Mutating a nanobody against UPF0250 protein CL799_03335

The target was UPF0250 protein CL799_03335 from Gammaproteobacteria.

Target sequence: MNKESLLEYPTEFPIKALGRKHPDFREHVLKVIAIHAQFDNENDVREQISSNGNFISVTVTFMAENQEQVDSIYQSLHEHELVLMVF

Starting nanobody, numbered sequentially along the chain: QVQLQESGGGLVQAGGSLRLSCAASGGTISSSNMGWFRQAPGKEREFVAASLRAVDSTYYADSVRGRFTISRDNAKNTVYLEMNSLKPEDTAVYYCAALTSRYGYAGSPSSYDFWGQGTQVTVSS

Modelled complex:
Amino acid sequence: MNKESLLEYPTEFPIKALGRKHPDFREHVLKVIAIHAQFDNENDVREQISSNGNFISVTVTFMAENQEQVDSIYQSLHEHELVLMVF
Amino acid sequence: QVQLQESGGGLVQAGGSLRLSCAASGGTISSSNMGWFRQAPGKEREFVAASLRAVDSTYYADSVRGRFTISRDNAKNTVYLEMNSLKPEDTAVYYCAALTSRYGYAGSPSSYDFWGQGTQVTVSS
């Protein structure tokens, strides 16, 4: 119990990963998240390209069970070489 | 309610290969993460491999990466574990498991809702 949860779990949780435009970025982000959470690839995933075309973001909405799960996803995404930021 | 039955275990010499099967009934595996776990005597059940539904991809423990391959055949409602280059430390009871809930880490036994009864794999030196 080293952290305080501000959310009532379980809850829908959107998590967003940002990286430089890369043809495999979506696939890599989704694999990392799928290790930790369940989601529907067709309905729970949004992809956006920045206005200047240099960056891509992938947002996955999943049913988060607790803060530890969310923190594990953040950590795993931050460790991925293609991921610049996680929101 | 999903029921899982492993088969294909046995005795094999080090360096050998085995293919485990996990047949599912009472529900389809196409909507679930499927995993293989193993438990050696006196040790805790540990993660081996998972087939991830959301991205049609796989996830392996470091100790088996490159030697083991998990696959699934949705038409046969069956998951496989191809084990190559077997070592004595791979000796364990191997369990198939299904993660059907909306939660959970694919590498944690506690995330899996349904389990098979296990099949023994023994690797002799």

All structures and binding effects here are model predictions, not experimental findings.

The S57T variant's predicted grip on the target was looser than before. The binder's Ser57, in CDR2, had rested against the target's Lys31, whereas threonine left no reliable pose. Its branched side chain may have fitted poorly there. The starting sequence remained the working design.

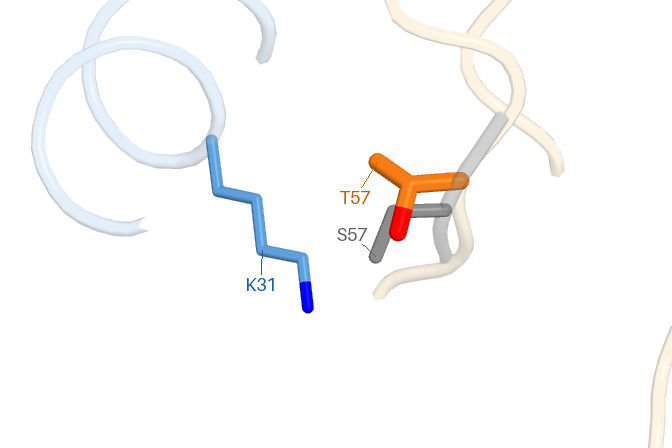
S57T beside target Lys31, with the old side chain gray, the new one orange and target residues blue. These views use one predicted model apiece and draw its polar contacts as dashes; the discussion ignores those that don't recur across predictions.

The S57D variant's predicted affinity rose above that of the working design. Aspartate kept serine's contact with target Lys31 and added a salt bridge to it. That attraction apparently outweighed the like charge of nearby target Glu27. S57D was carried forward.

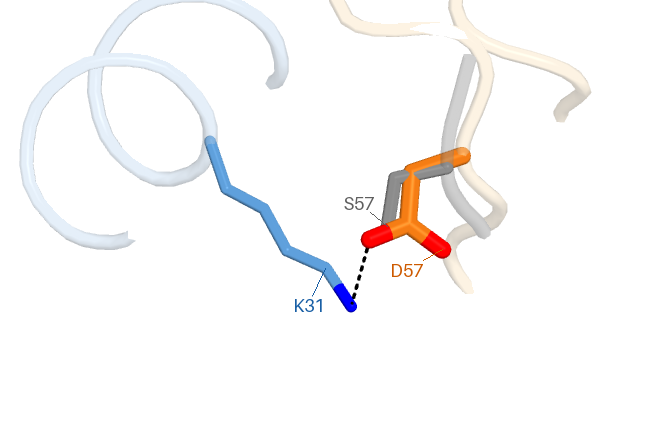
S57D beside target Lys31.

Taking on V55Q and G104N brought a large predicted loss of binding. The binder's Val55, in CDR2, had packed against Leu30, Lys31 and Ala34 on a target helix, while Gly104 in CDR3 had grazed Ile35, His36, Ala37, Glu65 and Gln69. No dependable pose remained. Polar glutamine may have suited the greasy patch badly, or asparagine may have crowded glycine's space. Both were dropped.

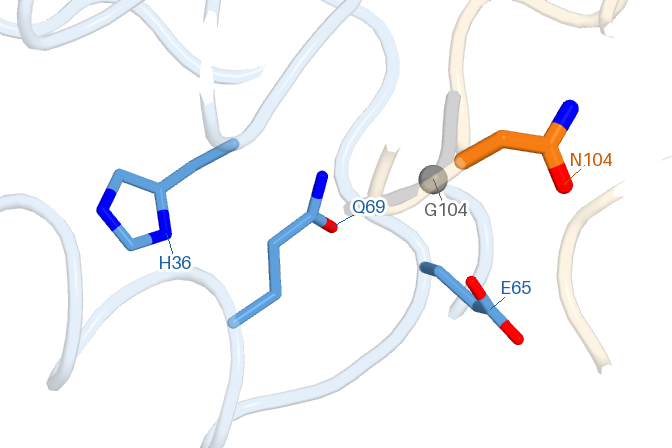
G104N laid onto the earlier pose, near target His36, Glu65 and Gln69.

With L52F and G104S, the modelled grip was far looser, and the pair was discarded. The binder's Leu52, in CDR2, had lain against target Ala34 and Ile35, but the variant could not be placed with confidence. A rigid ring may have been too bulky there, or the Gly104 site may have had no room even for serine.

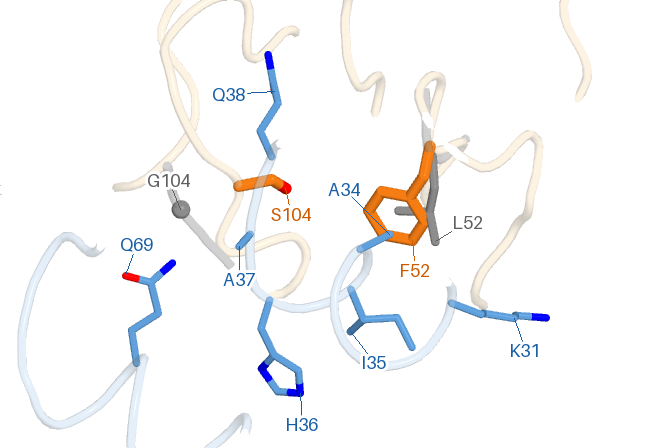
L52F and G104S laid onto the earlier pose, near target Lys31, Ala34 to Gln38, and Gln69.

The L99M variant's computed affinity climbed above the working design's. Leu99, in CDR3, had only brushed target Gln38, and methionine made no lasting contact. Elsewhere, the binder's Tyr103 gained packing against Gln38 while its Arg102 lost touch with target Met63. The benefit may have come indirectly, from a resettled loop. L99M was kept.

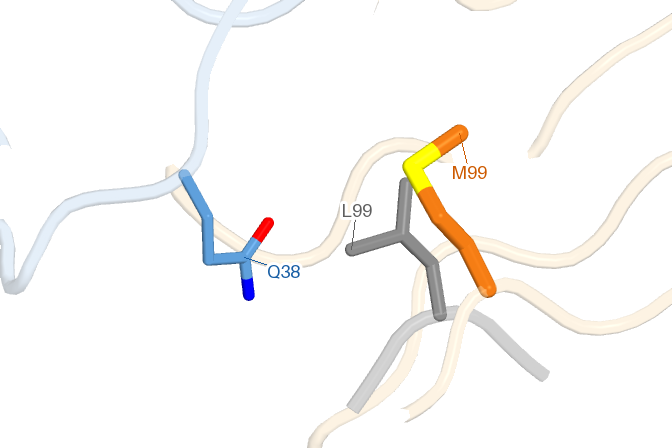
L99M near target Gln38.

Adding L52M and A54V caused a steep drop in predicted binding. In CDR2, Leu52 had covered target Ala34 and Ile35, and Ala54 had touched target Phe39. The variant had no convincing pose. Both replacements were hydrophobic, so shape was the likelier problem, though neither could be singled out. Neither was retained.

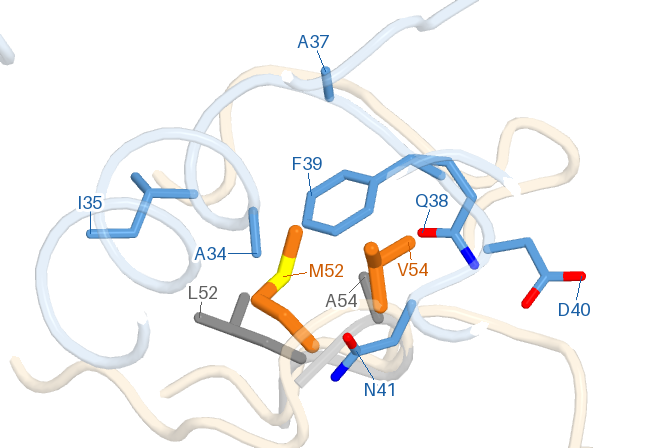
L52M and A54V laid onto the earlier pose, near target Ala34, Ile35 and Ala37 to Asn41.

With A54S and Y103G, the predicted grip was tighter than before. The binder's Ser54 still packed against target Phe39, but also hydrogen-bonded to that residue's backbone and, through its own backbone, to Asn41. Gly103 gave up tyrosine's packing on target Gln38 and Glu65, merely skimming them and Gln69. Meanwhile, the binder's Asn33 gained packing and a backbone hydrogen bond with Gln38, and its Arg53 bonded to the Phe39 backbone.

A small hydroxyl suits exposed loop backbone, and removing the ring may have let that target loop settle closer. The credit could not be divided, and both mutations joined the working design.

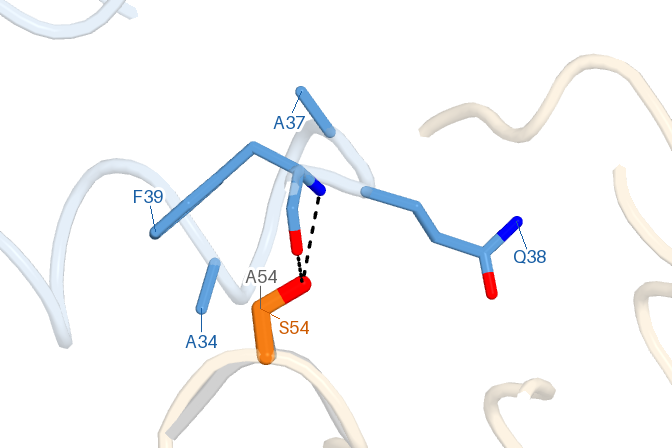
A54S near target Ala34, Ala37, Gln38 and Phe39.

The V55Y variant's predicted affinity sank far below the working design's. Valine had nestled against target Leu30, Lys31 and Ala34, whereas tyrosine yielded no trustworthy pose. The patch seemed to need a compact nonpolar side chain, so Val55 stayed.

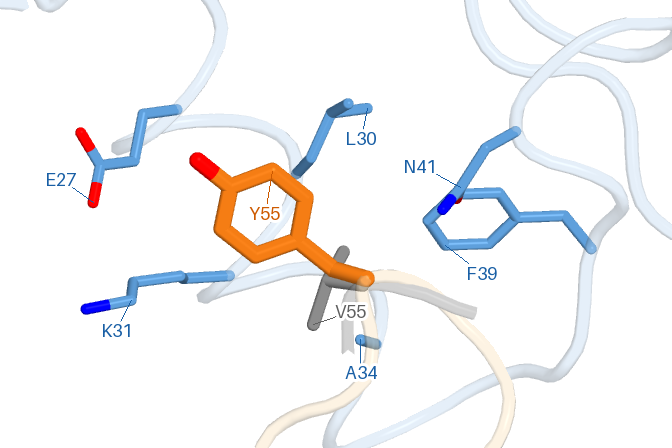
V55Y among target Glu27, Leu30, Lys31, Ala34, Phe39 and Asn41.

Taking on D57E produced a large loss of modelled binding. Aspartate's salt bridge to target Lys31 gave way to an uncertain pose, although the charge was unchanged. The extra methylene may have misplaced the carboxylate or brought it nearer target Glu27. Asp57 was retained.

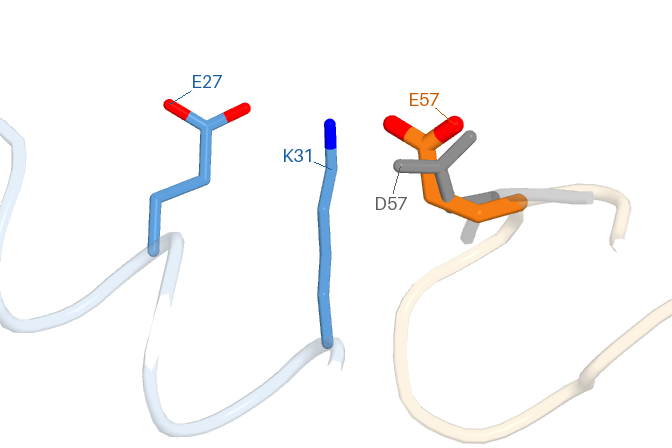
D57E near target Glu27 and Lys31.

With N33D and G103D, the computed grip was much looser. Asn33, in CDR1, had packed and hydrogen-bonded with target Gln38, and Gly103 had lain lightly against Gln38, Glu65 and Gln69. No reliable pose emerged. Two new negative charges may have been unwelcome on a surface bearing Asp40 and Glu65. Both were set aside.

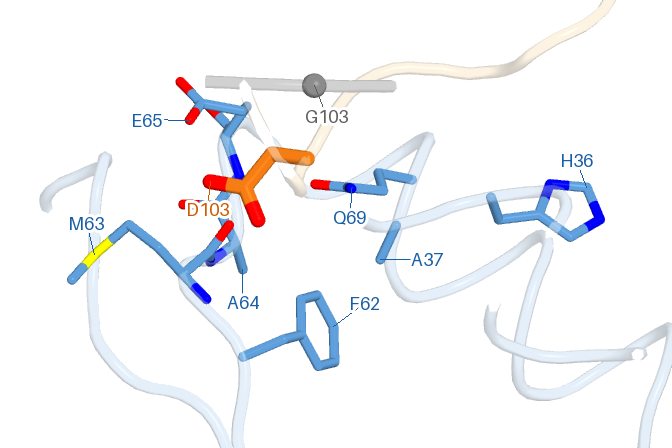
G103D laid onto the earlier pose, near target His36, Ala37, Phe62 to Glu65, and Gln69.

The S54M variant's predicted affinity fell well below the working design's. Serine had hydrogen-bonded to target Phe39 and Asn41, while methionine gave no credible placement. It lacked the hydroxyl and was probably too long for a site that had accepted alanine and serine. Ser54 stayed.

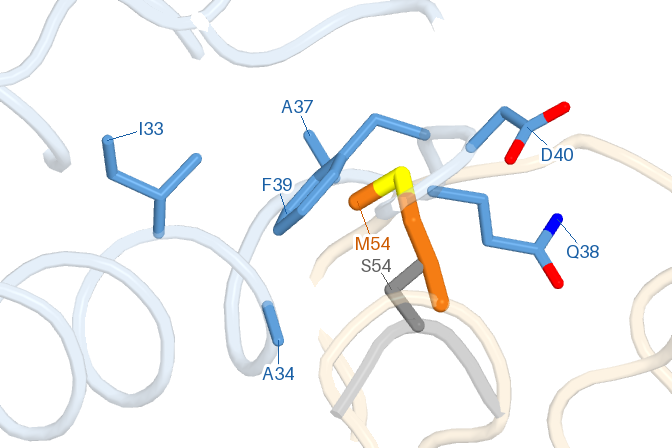
S54M laid onto the earlier pose, near target Ile33, Ala34 and Ala37 to Asp40.

Adopting D57G and M99L led to a heavy predicted loss of binding, with no settled pose. Glycine could not form the salt bridge to target Lys31, and the return to leucine removed Met99, which by then packed against target Gln38. Each undid an earlier gain, so both may have contributed. The working design was unchanged.

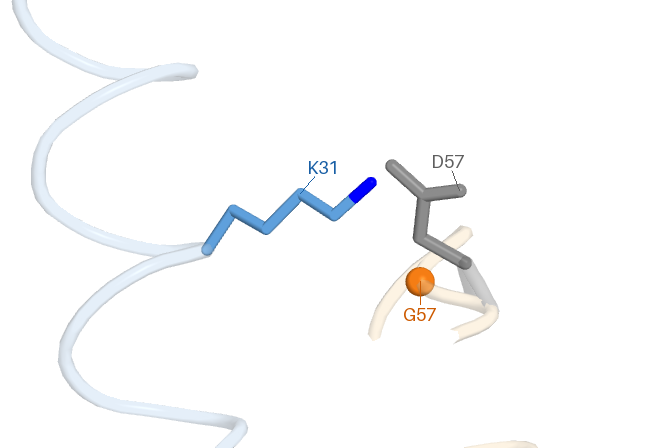
D57G laid onto the earlier pose, beside target Lys31.

The S54D variant's modelled grip was far looser than before, and its position on the target was uncertain. Serine's hydroxyl could donate a hydrogen bond to the target's Phe39 backbone, which a charged aspartate could not. Target Asp40 may also have repelled it. The mutation was dropped.

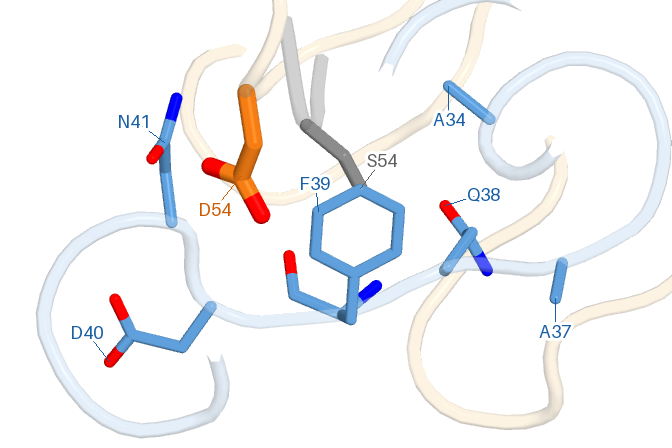
S54D laid onto the earlier pose, near target Ala34 and Ala37 to Asn41.

With R53W and S108D, predicted affinity rose above the working design's. In CDR2, Arg53 had offered a hydrogen bond to the target's Phe39 backbone. Tryptophan instead bonded to Gln38 and lay across Gln38, Phe39 and Asp40, while the binder's Leu52 gained contact with target Lys31. Position 108, in CDR3, had no persistent contact before or after. The broad indole ring was a plausible source of the gain, but it was not tested alone. Both mutations were kept.

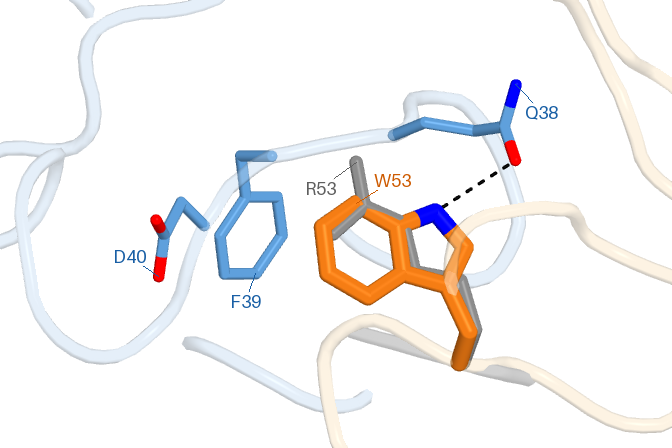
R53W against target Gln38, Phe39 and Asp40.

Taking on S54N and D57I brought a sharp decline in computed binding, and no dependable pose. Asparagine may have been too large for serine's place against target Phe39, and isoleucine could not replace aspartate's salt bridge to target Lys31. Neither was carried forward.

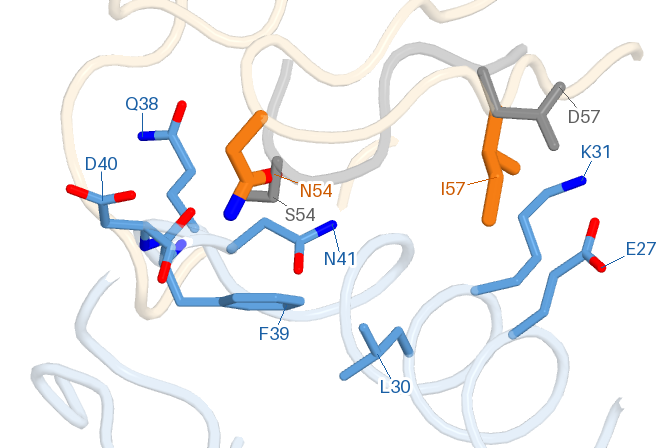
S54N and D57I laid onto the earlier pose, near target Glu27, Leu30, Lys31 and Gln38 to Asn41.

With V55Y and G104I, the predicted grip was again far looser, and both were rejected. Val55's packing on target Leu30, Lys31 and Ala34 and Gly104's light touch on Ile35, His36, Ala37 and Gln69 gave way to an unresolved pose. V55Y had already been damaging alone, so this said little about isoleucine.

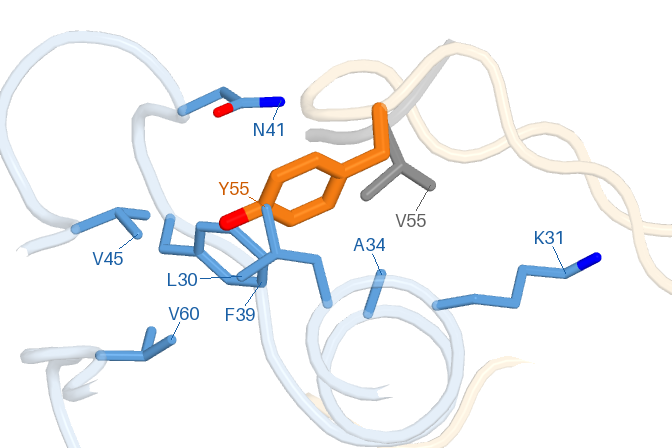
V55Y laid onto the earlier pose, near target Leu30, Lys31, Ala34, Phe39, Asn41, Val45 and Val60.

The best design carried R53W, A54S, S57D, L99M, Y103G and S108D. It had a confidently modelled interface and was predicted to bind far better than the starting nanobody.

Final sequence: QVQLQESGGGLVQAGGSLRLSCAASGGTISSSNMGWFRQAPGKEREFVAASLWSVDDTYYADSVRGRFTISRDNAKNTVYLEMNSLKPEDTAVYYCAAMTSRGGYAGDPSSYDFWGQGTQVTVSS

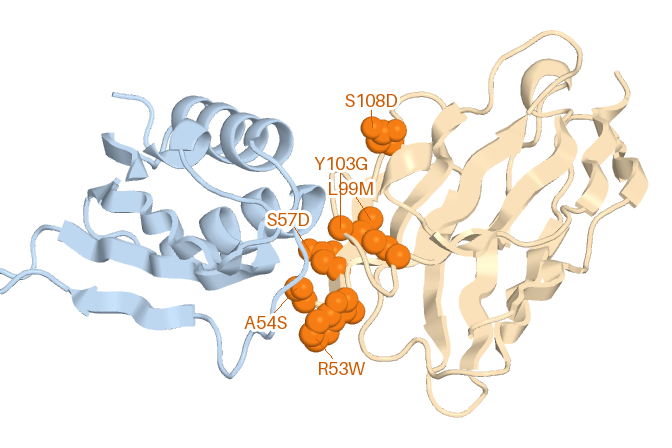
The final complex, with the target pale blue, the binder pale orange and the changed side chains as orange spheres.

Along the target's helix, the predictions favored moderately sized hydrophobic side chains, with binder Leu52 and Val55 covering the patch from Leu30 to Ile35. Binder Tyr59 and Tyr105 added packing on Ile35, while Thr58 and Ala106 made backbone hydrogen bonds to Lys31 and Ile35. The target's Lys31 was best met by a short acid, Asp57, and its Glu65 formed a salt bridge with binder Arg102.

On the target loop from Gln38 to Asn41, the favored design placed a small hydrogen-bond donor at binder position 54 and a broad aromatic at 53, with Asn33 and Met99 against Gln38. It also had glycine at 103 and 104, though neither position was changed in isolation. The predictions argued against tyrosine at 55, threonine or glutamate at 57, and long or acidic side chains at 54.